The binder covers a largely helical surface of an RNA polymerase sigma factor from Bacteriovoracales, where aromatic and aliphatic side chains lie beside a loop and a cluster of charged residues. The target sequence may represent just one domain of the protein.

Target: MQKVKRFIFSSNRTKNDELIKRFKKEYLDNEAFVRSSIYWMVNSNSVDDLVQETFLKAWRGFDGFQDNSSFKTWIYRIAMNVVYTHFQKNSRVYETLEGVEQSDSGSDPEISDLISLGLMKLTPDQRQVFSLHYQLGFTYREVGELLEISEGTAKSRANSAKTKFVSFLNENGFKYE

Starting binder: DDEEERRRYRRKLRRRRREALKIYNERYGTNITIEELYESEEVLAVVNIYIFIYDLDDDDDDD

Structure prediction before any mutation:
Amino acid sequence: MQKVKRFIFSSNRTKNDELIKRFKKEYLDNEAFVRSSIYWMVNSNSVDDLVQETFLKAWRGFDGFQDNSSFKTWIYRIAMNVVYTHFQKNSRVYETLEGVEQSDSGSDPEISDLISLGLMKLTPDQRQVFSLHYQLGFTYREVGELLEISEGTAKSRANSAKTKFVSFLNENGFKYE
Amino acid sequence: DDEEERRRYRRKLRRRRREALKIYNERYGTNITIEELYESEEVLAVVNIYIFIYDLDDDDDDD
Repeated sequence: MQKVKRFIFSSNRTKNDELIKRFKKEYLDNEAFVRSSIYWMVNSNSVDDLVQETFLKAWRGFDGFQDNSSFKTWIYRIAMNVVYTHFQKNSRVYETLEGVEQSDSGSDPEISDLISLGLMKLTPDQRQVFSLHYQLGFTYREVGELLEISEGTAKSRANSAKTKFVSFLNENGFKYE
Repeated sequence: DDEEERRRYRRKLRRRRREALKIYNERYGTNITIEELYESEEVLAVVNIYIFIYDLDDDDDDD
């Protein structure tokens, strides 16, 4: 009786520990990917909270995950759902960011601020393709698989993003030549 | 095949980042090395944007 109880308790703890160990490995392998994916989608003030929310949701669903897609594909879709919900909850804030100007008193403008504002001029779809390809090093074929679009659509969307972003930089006095 | 394509693209991306870093260093009067680049998320973000806006991605290998 006691040996059976100890075995059952030990097995349950071992199974739970194995699930935690597996998730911890996936977290370590993918945290930078998730963070970078979110970073390029939102303003910098929201990134930490959205990363945390993404991995909390991933943990809650992890026992049911073990199926057909890679963890990277699965966690990316959770991350973008979190980002999209954030945009919906904060739509007035993001509409206002379009009008924000630099107000530093005589300082050189920080390029990171111009980049953040310029990215907000892109559609979410354009930001996704840009970040996946240029920041995270995915081929356009891989971008197409992650976003469930054709490779040609991914390329076209990236070119449109480039045009918008360059136009924004020119309008705000950034000289890149 | 997919792994080979990804490796080729990532090697190209590293070369483009090195080119963009040279432009960054000239613009800001810095001497950041490629190793130091990967230690700063902010500088890396600008360098990646430079690839994008300076058209350093080789007219795309889409032929």

All structures and binding effects described here are predictions, as none of these binders has been made or assayed.

The binder's helix 1 runs along the target's H133 to E142, while its helix 3 meets W40, I111, I115, F130, Y134, F165 and their neighbors. Each mutant is built on, and compared with, the working design, meaning the best binder so far. Changes always refer to binder residues.

The first mutant, V46->I with Y50->L, is predicted to be neutral. Both positions lie in helix 3. Isoleucine rests on the target's I111 and I115 just as valine does, and leucine, like tyrosine, only grazes target F174. The starting binder remains the working design.

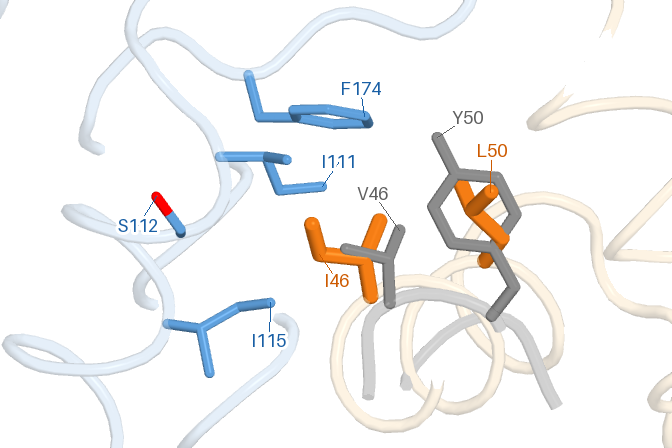
V46->I and Y50->L near target I111, I115 and F174, with old side chains in gray, new ones in orange and target residues in blue. These views use one predicted model apiece and draw its polar contacts as dashes; the description keeps to bonds found in a majority of the models.

With R10->H and R27->W, both in helix 1, predicted affinity falls. Histidine preserves the hydrogen bond to the backbone of target G137, but tryptophan loses the one R27 makes to the backbone of target K175 and finds no lasting partner. That loss may contribute, although the two changes cannot be separated.

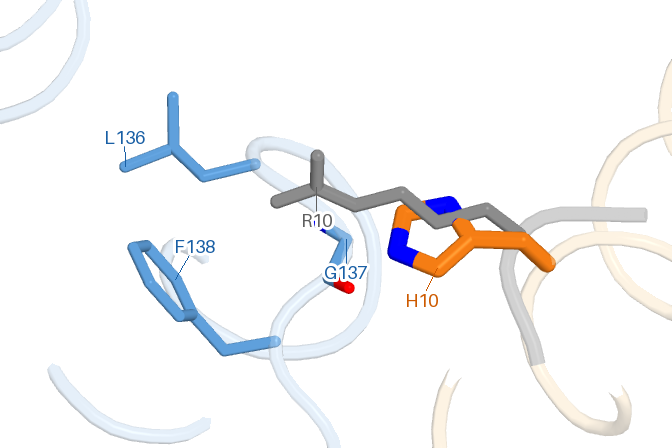
R10->H beside target L136, G137 and F138.

Pairing Y9->F in helix 1 with I49->L in helix 3 is predicted to be deleterious. In the working design, Y9 hydrogen-bonds to target H133 and lies against G137, F138 and T139, while I49 contacts target I115, F130 and F165. Phenylalanine lacks the hydroxyl for such bonding, but the mutant cannot be placed reliably, so the cause is uncertain.

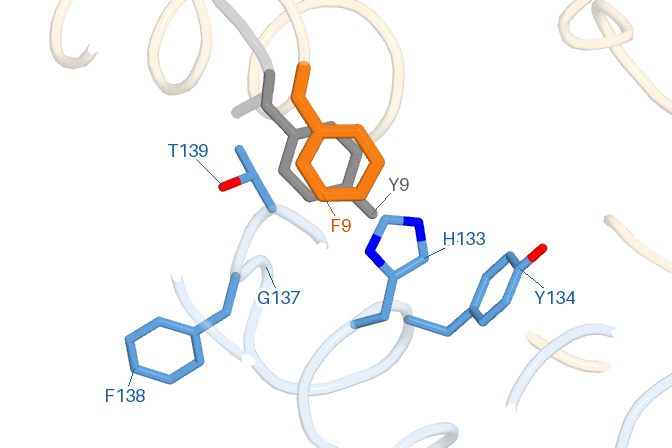
Y9->F among target H133, Y134, G137, F138 and T139.

Predicted affinity falls sharply for E5->H with R17->I. These helix 1 changes replace a glutamate resting on target T139 and an arginine bonded to the backbone of target Q135. An isoleucine side chain cannot donate that hydrogen bond, though no dependable binding arrangement emerges to show what happens.

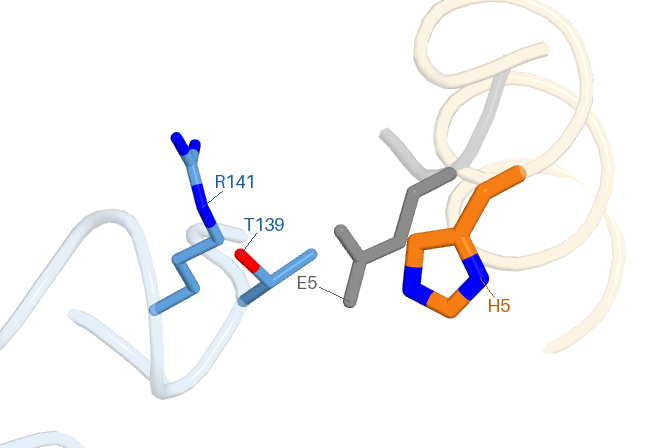
E5->H near target T139 and R141, with the mutant overlaid on the earlier design's pose.

The combination of E5->D and Y9->K is predicted to be strongly deleterious. It shortens the acid beside target T139 and puts a flexible, charged chain where a ring fits between target H133 and the adjoining loop. Losing the ring is a plausible cause, but this mutant's position is also unresolved.

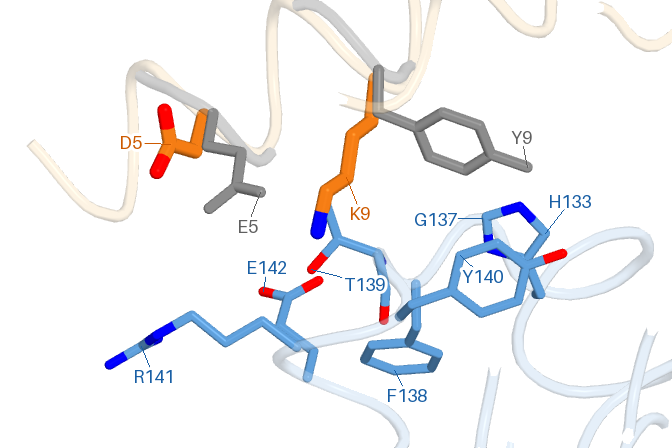
Y9->K and E5->D beside target H133 and the stretch from G137 to E142.

For R17->M with D57->Y, predicted affinity falls steeply. Methionine gives up arginine's hydrogen-bond donors, and tyrosine replaces a small acid, in the loop after helix 3, that bonds to target Y134. Either could matter, and the modelled complex is too uncertain to distinguish them.

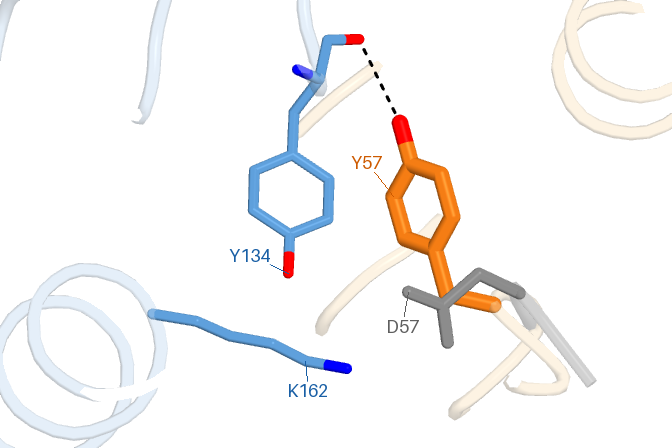
D57->Y near target Y134 and K162.

R6->H and R17->L together lower predicted affinity. In helix 1, R6's salt bridge to target E142 becomes a hydrogen bond, and L17 loses the link to target Q135. All three nonpolar replacements of R17 accompany a decline, which suggests that its backbone bond is useful, though none is made alone.

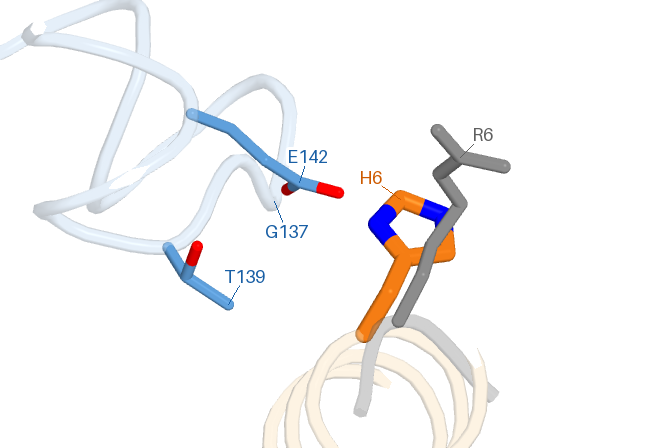
R6->H near target G137, T139 and E142.

Two charge reversals, E5->K and R27->E, are predicted to be deleterious. Lysine scarcely reaches target T139, and its charge may be unwelcome near target R141. Glutamate cannot donate R27's hydrogen bond to target K175. Farther away, binder E42 also loses its hold on target S112.

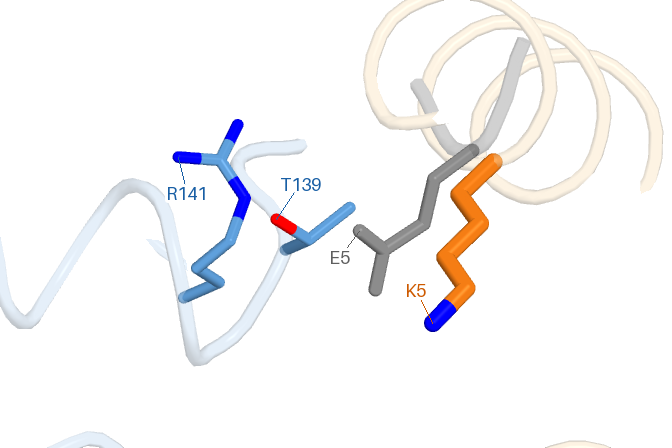
E5->K beside target T139 and R141.

When N48->L is combined with Y50->L, predicted affinity rises. In helix 3, N48 contacts only target Q135, whereas leucine also reaches the rings of F130 and Y134, a suitable setting for a hydrocarbon side chain. L50 makes no persistent contact and appeared earlier in a neutral pair, so L48 is the likelier contributor. Both changes enter the working design.

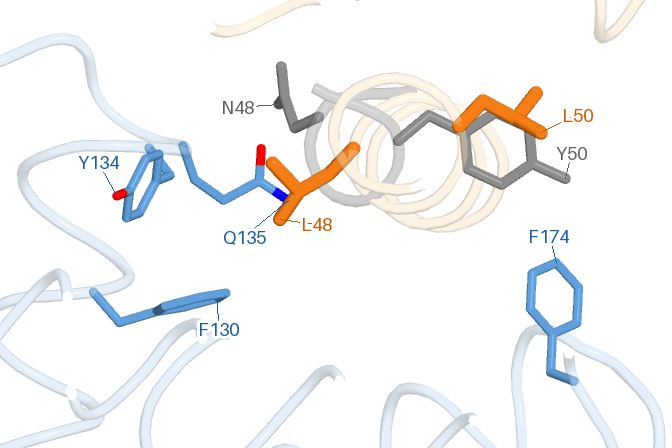
N48->L and Y50->L with target F130, Y134, Q135 and F174.

The helix 3 changes E41->Q and F52->E bring a large fall in predicted affinity. F52 normally nestles among target F130, Y134, K162, F165 and V166, and glutamate keeps none of these contacts, probably because a charge is costly in so nonpolar a pocket. Q41 also loses touch with target Y39.

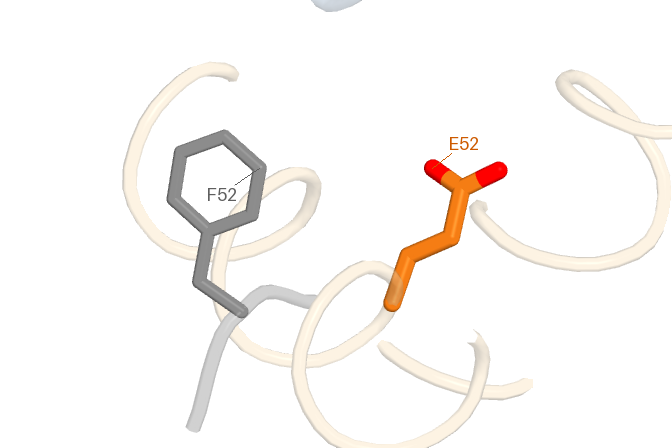
F52->E with the old binder overlaid on the new pose, where no target residue is close enough to be drawn.

At the same positions, E41->N with F52->V is predicted to be deleterious. Asparagine retains the contact with target Y39, but valine only brushes target K162. Being nonpolar is apparently not enough at position 52, where the side chain must also reach the pocket walls.

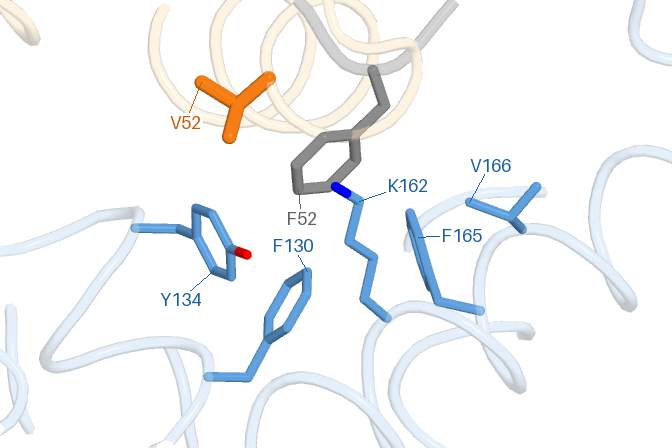
F52->V facing target F130, Y134, K162, F165 and V166.

Predicted affinity rises markedly with L44->Q and I49->A, both in helix 3. Glutamine sits at the margin, lightly touching target W40 and Q135. Alanine keeps isoleucine's contacts with target I115 and F174 but gives up F165 and L169. The contacts do not explain the gain, although a smaller residue might let the helix settle more comfortably. The working design takes both changes.

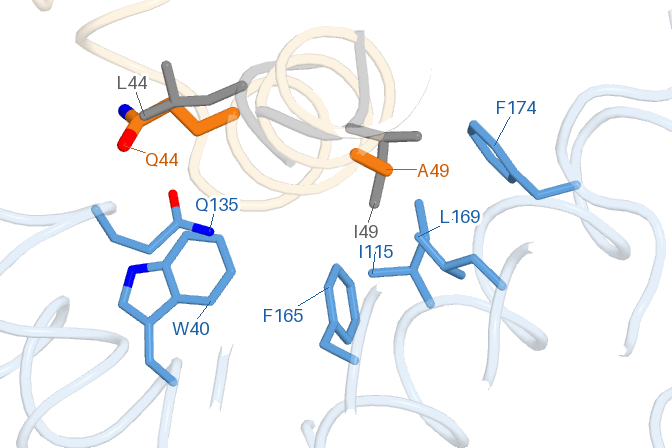
I49->A and L44->Q with target W40, I115, Q135, F165, L169 and F174.

Q44->L with L50->R is predicted to be highly deleterious. The restored leucine lies against target W40, and arginine exchanges L50's contact with target F174 for packing and a backbone hydrogen bond at Y176. New contacts thus need not help. Losing glutamine or placing a charge near aromatic rings could each be responsible.

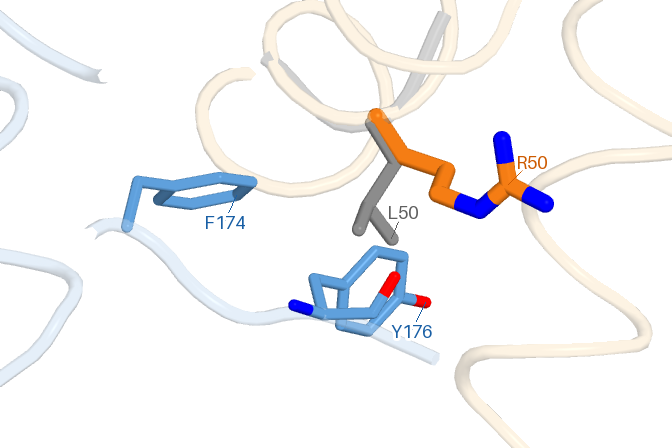
L50->R beside target F174 and Y176.

A mutant carrying L13->V and F52->W shows a large drop in predicted affinity. In helix 1, both leucine and valine make only glancing contact with target Y134. Tryptophan meets the same target residues as F52, so the contacts offer little explanation. Its larger ring may fit the pocket poorly.

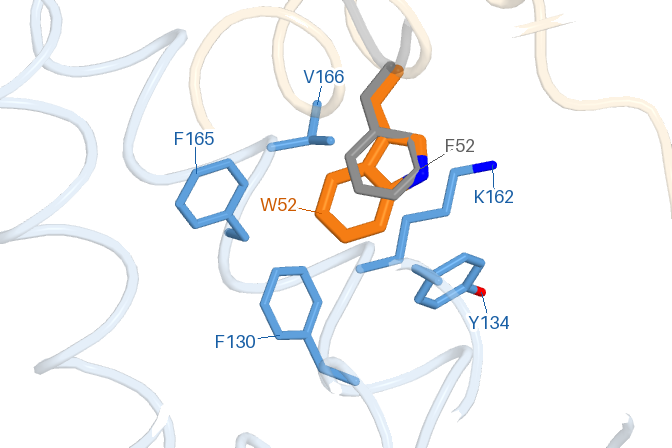
F52->W among target F130, Y134, K162, F165 and V166.

Predicted affinity is essentially unchanged by D2->L with Q44->K. At the start of helix 1, leucine forfeits a salt bridge to target R141 but also removes a negative charge near target E145, effects that may cancel. K44 gains a backbone hydrogen bond with target Q135. Neither change is kept.

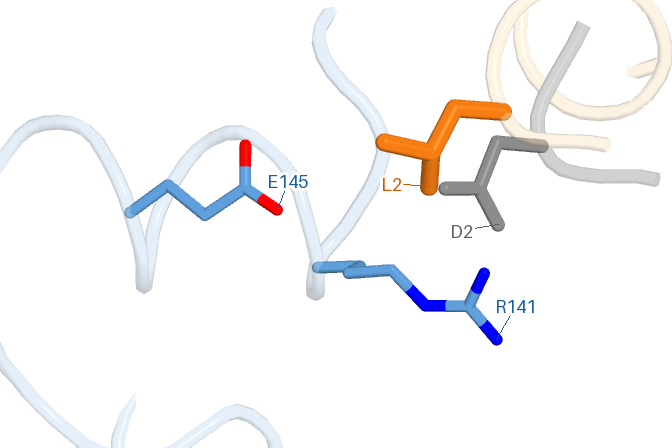
D2->L near target R141 and E145.

Together, A45->G and D55->G are predicted to be beneficial. In helix 3, alanine's packing against target W40 gives way to faint contacts with W40, I115 and Q135, and binder V46 and A49 lose touch with I115. Position 55, in the following loop, has no stable contact either way. The contacts leave the improvement unexplained, though extra room or backbone freedom might help. Both glycines join the working design.

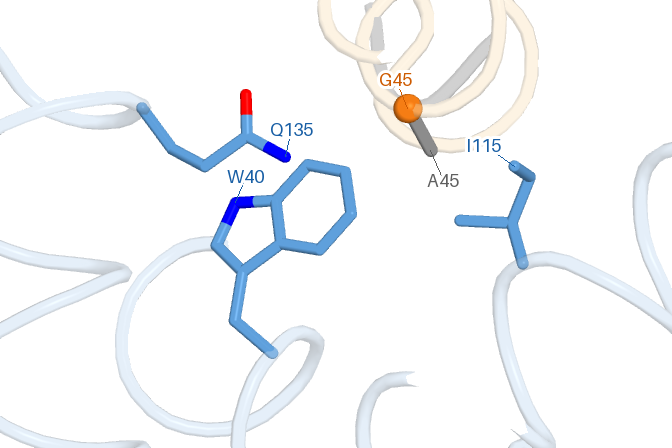
A45->G near target W40, I115 and Q135.

The pair E5->D and Y54->F is predicted to be neutral and is not retained. Aspartate loses the salt bridge that E5 now makes to target R141, along with its proximity to the like-charged E151. At the end of helix 3, F54 rests on target Y176, whereas tyrosine only skims E177. This tolerance of D5 hints that Y9->K drove the earlier decline, albeit in a different background.

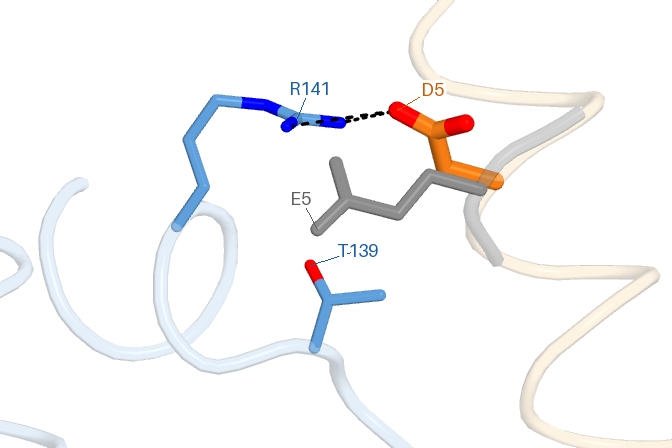
E5->D beside target T139 and R141.

Introducing Y9->R and L50->Q makes predicted affinity fall. Arginine reproduces tyrosine's hydrogen bonds to target H133 but contacts T139 in place of F138, and glutamine still lies against target F174. Similar contacts may conceal a poorer fit, since a rigid ring and a nonpolar chain have both become flexible, polar groups.

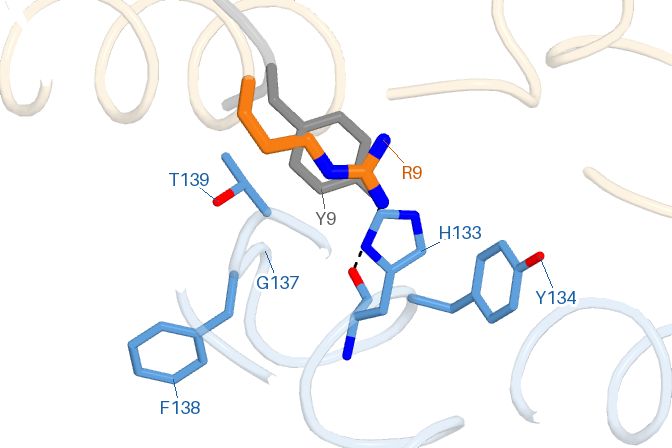
Y9->R among target H133, Y134, G137, F138 and T139.

R10->N with Q44->Y is predicted to be strongly deleterious. Asparagine keeps the bond to the backbone of target G137. Tyrosine retains contact with target W40 and adds packing and a backbone bond at Q135, while binder E41 loses contact with target S36. Crowding at position 44 is possible, but the contacts do not establish a cause.

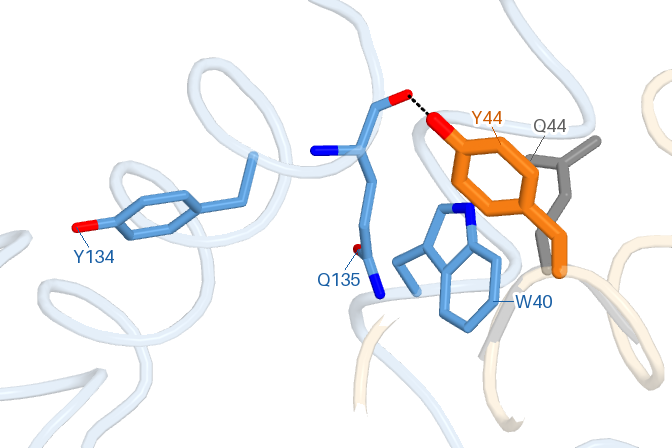
Q44->Y beside target W40, Y134 and Q135.

The best design overall is the working design that acquired the two glycines. It carries L44->Q, A45->G, N48->L, I49->A, Y50->L and D55->G, has a confidently modelled interface, and is predicted to bind far more strongly than the starting binder.

Final binder: DDEEERRRYRRKLRRRRREALKIYNERYGTNITIEELYESEEVQGVVLALIFIYGLDDDDDDD

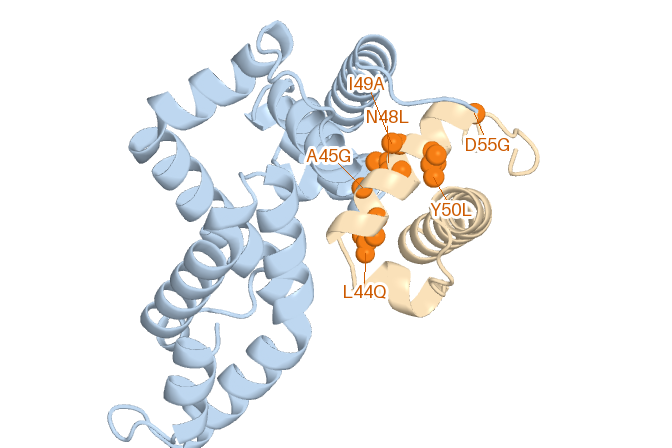
The final complex, with the target in pale blue, the binder in pale orange and side chains that differ from the start as orange spheres.

Against this target, the predictions favor a helix 3 with a closely fitted nonpolar core. Binder F52 occupies the pocket formed by target F130, Y134, K162, F165 and V166, and L48 covers the neighboring surface at F130, Y134 and Q135. Around them, the favored binder has small residues at 45 and 49, leucine at 50 against target F174, glutamine at 44 beside target W40, and glycine in the loop at 55. Along helix 1, the predictions favor Y9, combining a ring with hydrogen bonds to target H133, and arginines at 6, 10 and 17 to reach target E142 and the backbones of G137 and Q135.

The predictions argue against charged, smaller or larger replacements for F52, against replacing Y9, and against nonpolar residues at 17. Leucine or tyrosine at 44 and arginine or glutamine at 50 also appear only in poorer mutants once the working design has Q44 and L50. Because every mutant carries two changes, these preferences are inferences, but together they suggest that fit matters more on this surface than added bulk or extra contacts.